# Designing a nanobody against an Mrr-like domain protein

The target was the restriction system protein Mrr-like N-terminal domain-containing protein from Hyphomicrobiales.

Target sequence, possibly one domain of the protein: MVNQNRTRETDLVDPALALIAKYGDEDLGLEISILARKLRELVNPTAADLLPLKGRKDDRLSQVIRNLVSHRTLEKKGLATYRTGESLVRGSYVLTEIGKASVKKSWANKLK

Starting nanobody (VHH), numbered sequentially along the chain: EVQLVESGGGLVQAGGSLRLSCVASGITLGNKPVAWYRQPPGNERDWVATIYYRLTFYADSVKGRFTVSRDNAKNTLYLQMNSLEPEDTATYYCWDNANDIWGQGTLVTVSS

The two are predicted to dock like this:
């Protein structure tokens, strides 16, 4: 297989949790369009990530980011809940206790 | 050979400042999670700070006083420690999450 260097949806889980933890409001979380923008700014897109999508104005990386949301990956893993309502124009993610622990465990729990 | 080497420790009076360095060789620190830990005398290692991409995270006990940063050109992680307290006395280690390796440590002693 020739070098397949594109970003996959699973590669976005840890960065997404970190962004929600860093920038999200404790009660309201982090709005999905803000999360998507910050993910794109945070990761280093590969050449494969930047390939245009047929019939759209954006690229493969944008598709992978949308898939993270549309597949409910964070929710299915129990890492975040999707919140809508009152003051939100669009939905947001709020970390669960498991999601918070996952962020801290990745970086704080290497003493043993 | 993958190696992390800490430096910059020493004796400082309470209220003082120190800057620690961690130079990596054999790996590129880049966007990977890299952390500072500390081990107070007679105690276990405690997490201090982590940098992942350009995101920074801090233990509550050091937030506002310590700053972690990275210089990719020098492949070096820094910890700026301000407003030092006697409770900050410890051997400070850097840790690379991806390879699960530790430096040798650098001793910081804060006198009252």
């Amino acid at each position: 297989m020739v070098n397949q260097n594109r970003t996959r949806e699973t590669d976005l889980v840890d960065p997404a949790l970190a962004l929600i933890a860093k920038y999200g409001d404790e009660d309201l979380g982090l709005e999905i369009s803000i999360l998507a923008r910050k993910l794109r700014e945070l990761v280093n897109p590969t050449a494969a990530d930047l390939l245009p999508l047929k019939g759209r104005k954006d690229d493969r990386l944008s598709q992978v980011i949308r898939n993270l949301v549309s597949h409910r990956t964070l929710e299915k893993k129990g890492l975040a809940t999707y919140r809508t309502g009152e003051s939100l124009v669009r939905g947001s993610y709020v970390l669960t206790e498991i999601g918070k622990a996952s962020v801290k465990k990745s970086w704080a729990n290497k003493l043993k | 050979e993958v190696q992390l080497v800490e430096s910059g420790g020493g004796l400082v009076q309470a209220g003082g400042s120190l800057r620690l360095s961690c130079v990596a060789s054999g790996i590129t620190l880049g966007n990977k999670p890299v952390a500072w830990y500390r081990q107070p005398p007679g105690n276990e290692r405690d997490w201090v700070a982590t940098i992942y991409y350009r995101l920074t995270f801090y233990a509550d006990s050091v937030k506002g006083r310590f700053t972690v940063s990275r210089d990719n050109a020098k492949n070096t992680l820094y910890l700026q420690m301000n407003s030092l307290e006697p409770e900050d006395t410890a051997t400070y280690y850097c840790w690379d999450n991806a390879n699960d390796i530790w430096g040798q440590g650098t001793l910081v002693t804060v006198s009252s």

All structures and binding outcomes described here were predicted by computation, and none was measured.

## CDR1, CDR2 and the surfaces around target W107 and L42

Step 1 made two replacements in the binder's CDR2, T to N at position 50 and R to K at position 54. What they produced was weaker predicted binding than the starting design, which remained the running best. Binder T50 had rested against target W107, and binder R54 had hydrogen-bonded to the backbone of target E41. The variant could not be placed reliably on the target, and either replacement may have been responsible.

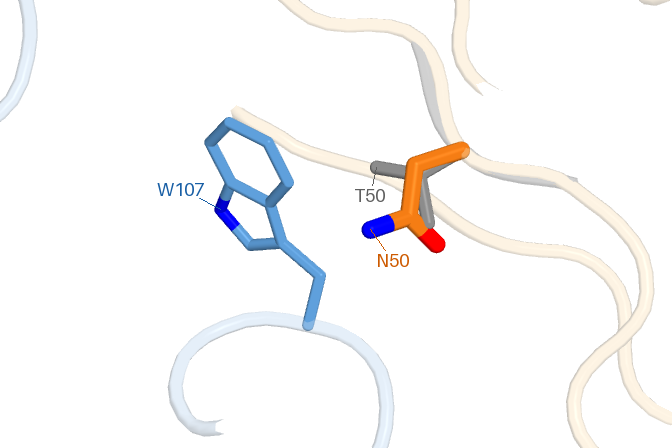
T to N at position 50, overlaid on the earlier pose, with the old side chain in gray, the new one in orange and target W107 in blue. Each close-up shows one of several predicted models, with close polar atoms joined by dashes; the text follows the consensus of the predictions, so the two can differ.

Step 2 combined P to N at position 33, in CDR1, with Y to T at position 53, in CDR2. The binder bearing them was predicted to engage the target less tightly than the running best. Binder P33 had touched target W107, while binder Y53 had covered target L42 and V43. Polar side chains plausibly suited these nonpolar partners less well, though no dependable pose emerged to show it.

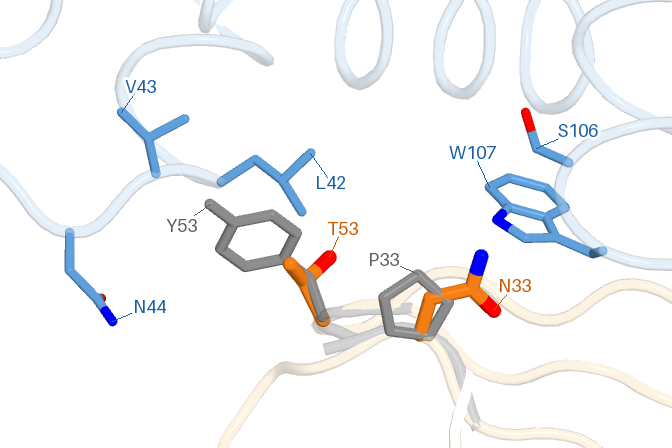
P to N at position 33 and Y to T at position 53, overlaid on the earlier pose, with target L42, V43 and W107.

Step 3 set P to M at position 33 against the running best, and the computed binding was about the same. Methionine kept the contact with target W107 and also reached target S106, while binder W47 gained contact with that same tryptophan. The added contacts brought no clear advantage, and the replacement was not kept.

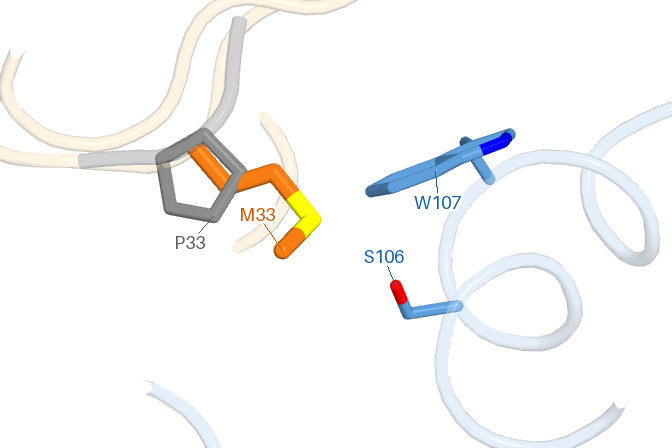
P to M at position 33, with target S106 and W107.

Given Y to F at position 53 in step 4, the model expected diminished binding. Tyrosine had lain against target L42 and V43, whereas the phenylalanine variant had no well-defined placement. Only a hydroxyl group separates these residues, which suggested that it mattered, but tyrosine's packing contacts did not explain why.

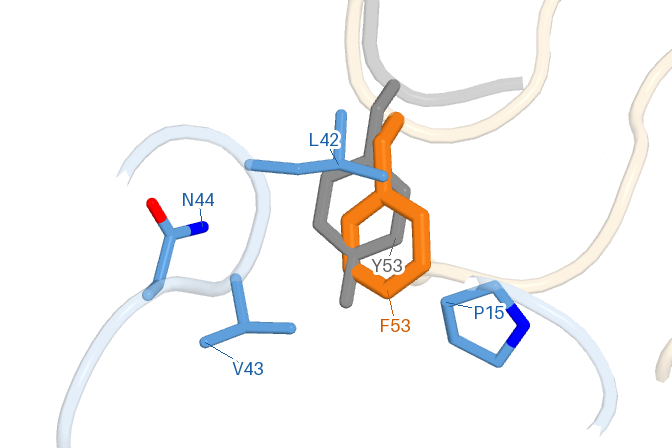
Y to F at position 53, with target P15, L42, V43 and N44.

## CDR3 and the CDR2 face

In step 5, N to Q at position 97 gave a modelled interaction that roughly kept the strength of the running best. This CDR3 asparagine had hydrogen-bonded to the backbone of target S106, and the longer glutamine simply leaned on that residue. The bond therefore seemed replaceable, though the starting design stayed the running best.

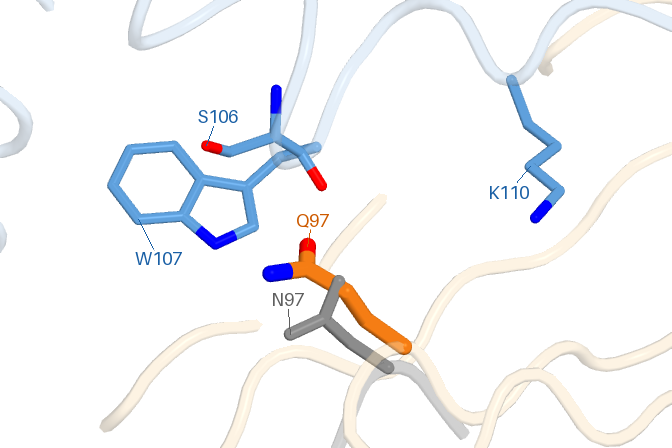
N to Q at position 97, with target S106, W107 and K110.

Step 6 introduced Y to V at position 52 and F to I at position 57, both in CDR2. This binder was a stronger predicted hit than the running best, and both replacements were carried forward. Binder Y52 had contacted target A18 and W107, whereas valine met target D14, P15 and A18. At position 57, isoleucine kept phenylalanine's contacts with target A18 and K22 but left target W107.

The whole pose shifted. Binder P33 now met target D14, binder W47 met target K104, and binder Y37 hydrogen-bonded to the backbone of target K105. Binder T50 left target W107, and binder N97 lost its bond to target S106. Trading two aromatic rings for compact, branched side chains may have let CDR2 settle more snugly against the target helix, but neither replacement was tested alone.

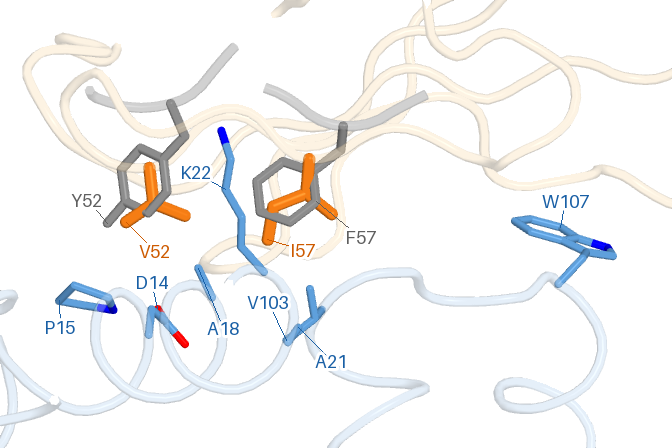
Y to V at position 52 and F to I at position 57, with target D14, P15, A18, K22 and W107.

Step 7 tried W to K at position 95, in CDR3, and what it produced was far weaker predicted binding. Tryptophan had packed against target K105 and K110, and the variant yielded no trustworthy pose. An indole ring can lie along the hydrocarbon part of a lysine, so the replacement probably removed useful surface while bringing like charges together.

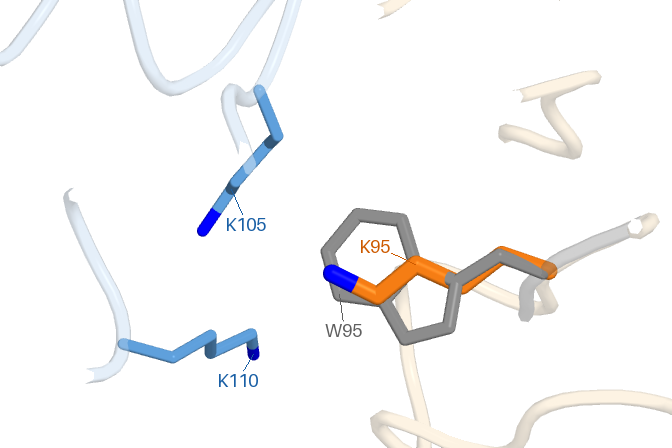
W to K at position 95, overlaid on the earlier pose, with target K105 and K110.

In step 8, the binder bearing R to F at position 54 and I to L at position 57 was predicted to engage the target far less tightly than the running best. Binder R54 had hydrogen-bonded to the backbone of target E41 and L42, also resting on the latter, and binder I57 had touched target A18 and K22. The variant's placement was uncertain. Phenylalanine's side chain cannot donate such bonds, but leucine's different branching may also have contributed.

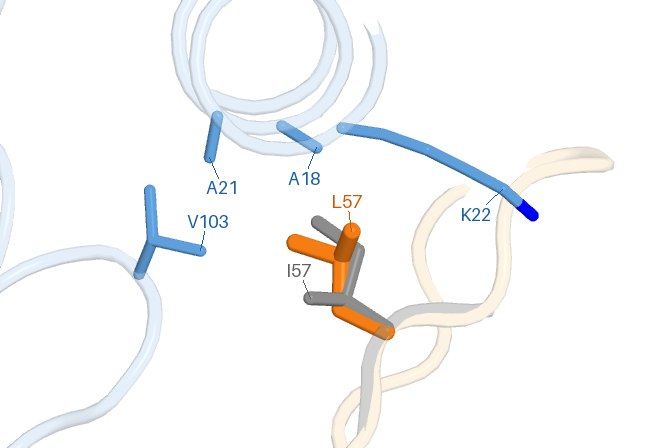
I to L at position 57, overlaid on the earlier pose, with target A18, A21, K22 and V103.

Step 9 compared V to I at position 52 with the running best and found its computed binding inferior. Isoleucine still touched target D14 and P15 but lost target A18. Farther away, binder W95 gained target A108 and binder W102 lost target W107. One extra carbon may have been enough to disturb the seating against the helix.

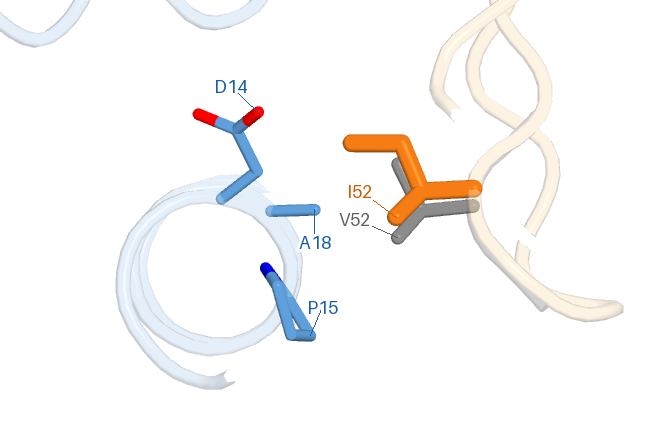
V to I at position 52, with target D14, P15 and A18.

Given Y to R at position 53 in step 10, binding was expected to be greatly diminished. Tyrosine had occupied a nonpolar patch formed by target P15, L42 and V43. A flexible, charged arginine was probably a poor match there, although the variant could not be positioned with any certainty.

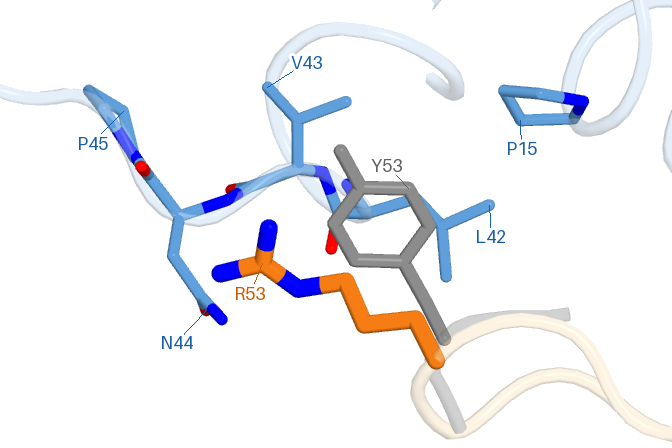
Y to R at position 53, overlaid on the earlier pose, with target P15, L42 and V43.

## Along the target's C-terminal segment

Step 11 paired N to A at position 31, in CDR1, with T to I at position 50. The modelled interaction lost a great deal of strength against the running best. Binder N31 had only grazed target N44, while binder T50 had hydrogen-bonded to the backbone of target V103. Losing threonine's hydroxyl was a plausible cause, but the pose was unresolved and the two effects could not be separated.

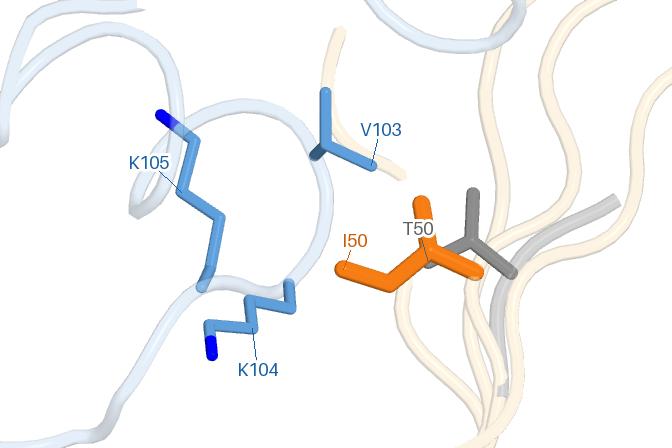
T to I at position 50, overlaid on the earlier pose, with target V103, K104 and K105.

Step 12 introduced D to Y at position 100, in CDR3. This binder was a far stronger predicted hit and became the running best. Aspartate had formed a salt bridge with target K110, yet tyrosine made no persistent contact with the target. Meanwhile, a hydrogen bond to the backbone of target K105 passed from binder Y37 to binder W95. These contacts did not account for so large a gain.

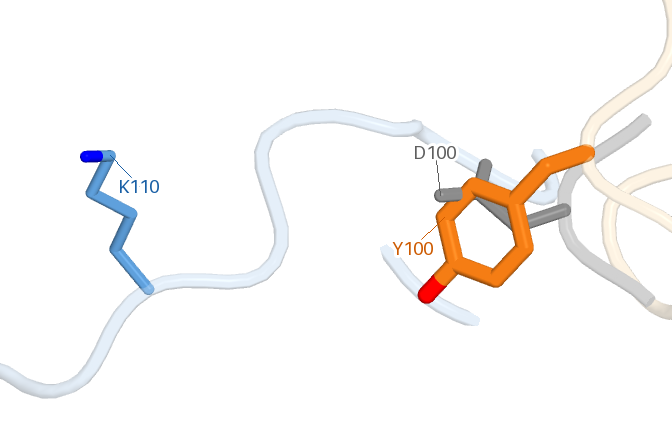
D to Y at position 100, with target K110.

Step 13 tried P to M at position 33 on this background. What it produced was tighter predicted binding, and it was carried forward. Proline had touched target D14 and K105, whereas methionine spanned target D14, S102 and V103. Binder Y37 gave up a bond to the backbone of target K104, settled against target K105 and took back the backbone bond there from binder W95.

The longer side chain plausibly filled space between two target helices. The same replacement had made no clear difference in step 3, when it faced target S106 and W107, so its value appeared to depend on its surroundings.

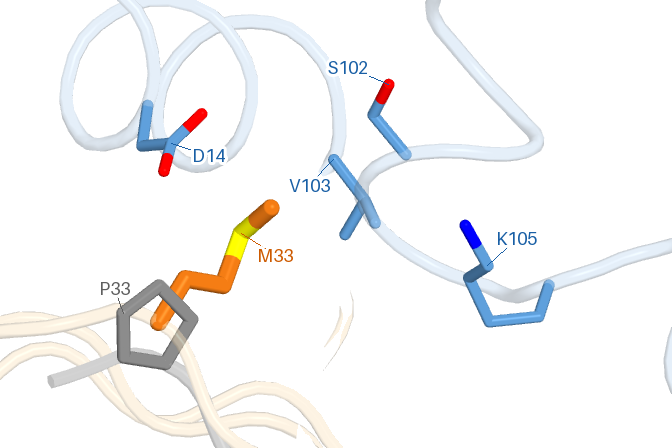
P to M at position 33, with target D14, S102, V103 and K105.

Step 14 set M to K at position 33 and T to V at position 50 against the running best, and the computed binding was far inferior. Binder M33 had bridged target D14, S102 and V103, and binder T50 had both touched that valine and bonded to its backbone. No reliable pose remained. Burying lysine's charge could have been costly even near an aspartate, as could exchanging threonine's hydroxyl for a methyl group.

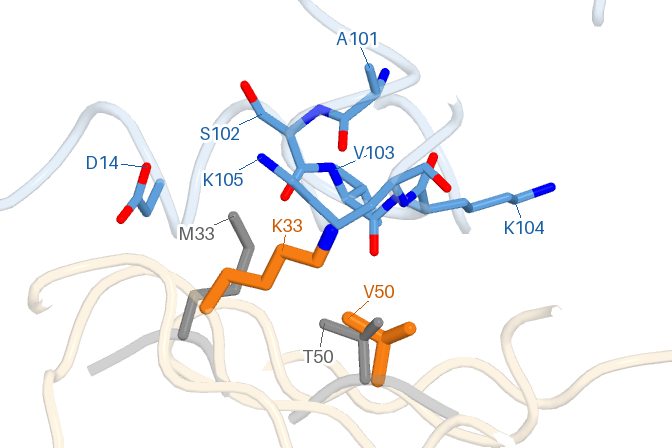
M to K at position 33 and T to V at position 50, overlaid on the earlier pose, with target D14, S102 and V103.

## CDR2 against the target helices

Given V to A at position 52 and R to M at position 54 in step 15, the model expected sharply diminished binding. Binder V52 had sat against target D14 and P15, and binder R54 had bonded to the backbone of target E41. Alanine offers less packing surface and methionine lacks arginine's hydrogen-bond donors, so either could explain the loss. The variant's own contacts were too uncertain to read.

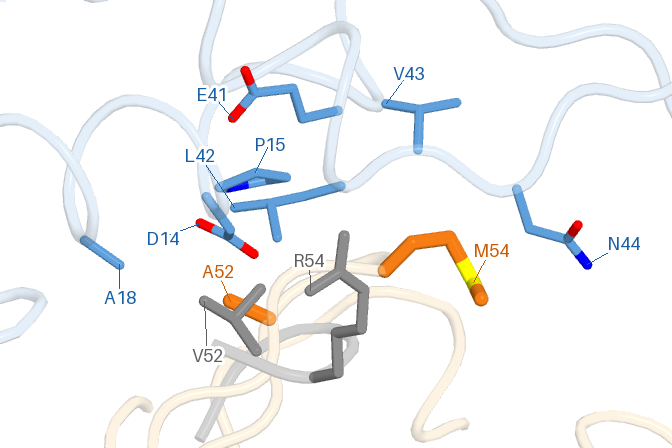
V to A at position 52 and R to M at position 54, with target D14, P15, E41 and L42.

In step 16, L to M at position 55 gave a predicted interaction of about the same strength as the running best, and leucine stayed. It had nestled among target A18, L19, K22, Y23 and L42. Methionine kept these partners except the tyrosine, and binder N97 gained contact with target S102. This largely nonpolar pocket seemed to accept either side chain.

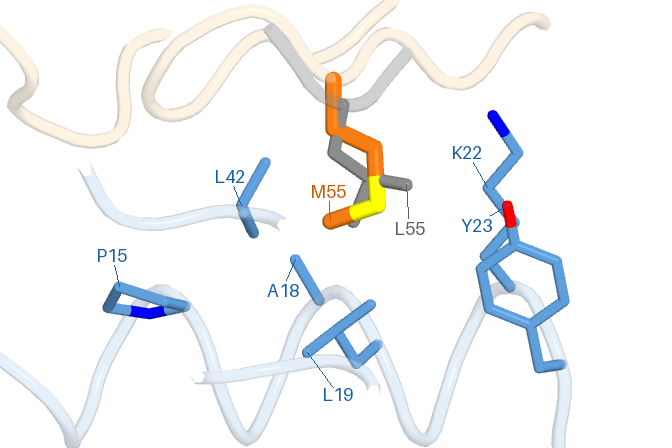
L to M at position 55, with target A18, L19, K22, Y23 and L42.

The binder with T to L at position 50, in step 17, was a weaker predicted hit than the running best. Leucine still touched target V103 but lost threonine's hydrogen bond to its backbone. Binder M33 also lost contact with that valine, and a new bond from binder N97 to target D14 did not compensate. This single replacement supported a role for the hydroxyl, although leucine's bulk may also have mattered.

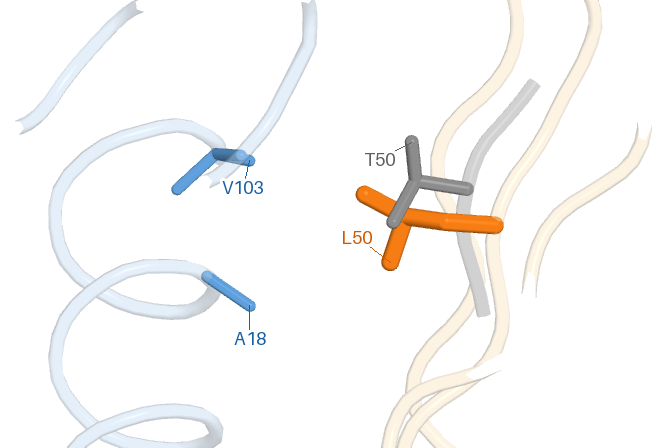
T to L at position 50, with target A18 and V103.

In step 18, the binder bearing V to Y at position 52 and I to F at position 57 was predicted to engage the target far less tightly than the running best. Valine had contacted target D14 and P15, and isoleucine target A18 and K22. With the original rings restored, no convincing pose was found, perhaps because they were too bulky for the shifted arrangement.

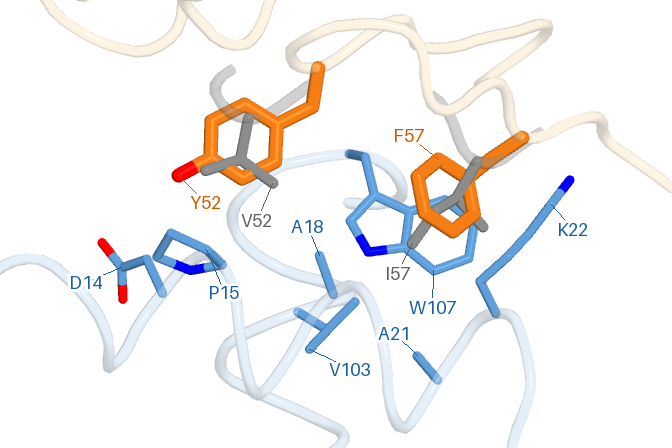
V to Y at position 52 and I to F at position 57, with target D14, P15, A18 and K22.

Step 19 set M to P at position 33 and Y to F at position 53 against the running best, and the computed binding was far inferior. Methionine had reached target D14, S102 and V103, and tyrosine had covered target P15, L42 and V43. The variant had no settled placement. Both replacements may have contributed, since steps 13 and 4 had separately favored methionine and tyrosine.

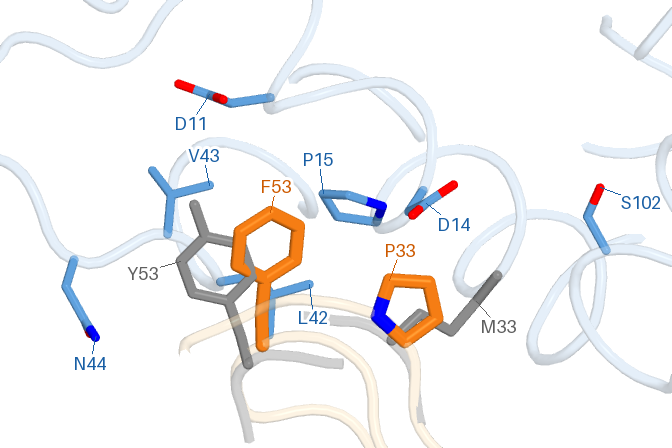
M to P at position 33 and Y to F at position 53, overlaid on the earlier pose, with target D14, P15, L42, V43 and S102.

## The whole interface

The best design overall came from step 13, and its predicted binding was far better than that of the start. It carried P to M at position 33, Y to V at position 52, F to I at position 57 and D to Y at position 100, and its interface was modelled with confidence.

Final sequence: EVQLVESGGGLVQAGGSLRLSCVASGITLGNKMVAWYRQPPGNERDWVATIVYRLTIYADSVKGRFTVSRDNAKNTLYLQMNSLEPEDTATYYCWDNANYIWGQGTLVTVSS

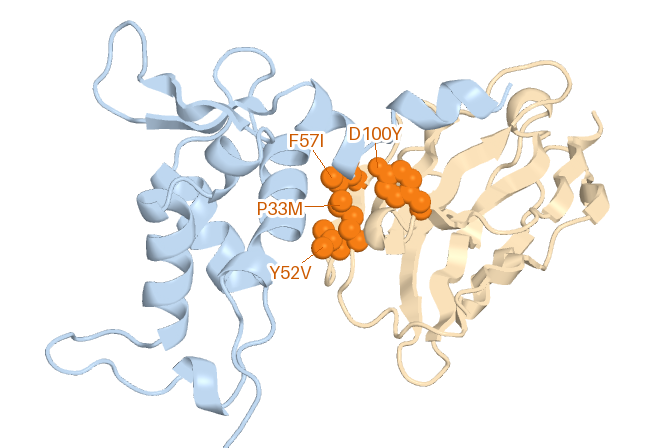
The final complex, with the target in pale blue, the binder in pale orange and the side chains that differ from the start as orange spheres.

The predictions favored an interface carried largely by the binder's CDR2. They preferred compact, branched side chains against the target helix from D14 to K22, with valine at binder position 52 and isoleucine at 57, and accepted leucine or methionine at 55. They also favored tyrosine at 53 over target P15, L42 and V43, and threonine at 50 bonded to the backbone of target V103. Arginine at 54, bonded to the backbone of target E41, looked worth keeping, though it was only ever replaced alongside another residue.

Outside CDR2, the predictions favored methionine at binder position 33 in the shifted pose, tryptophan at 95 against target W107, and tyrosine over aspartate at 100 for reasons the contacts left open. The binder's framework residues Y37, R45, W47 and W102 met the target's C-terminal segment, and the backbone of binder T56 bonded to target K22, but these positions were never varied.

The predictions argued against positive charge at binder positions 53 and 95, extra bulk at 52, and loss of the hydroxyl at 50 or 53. Even conservative replacements, such as valine to isoleucine or tyrosine to phenylalanine, weakened predicted binding to this target.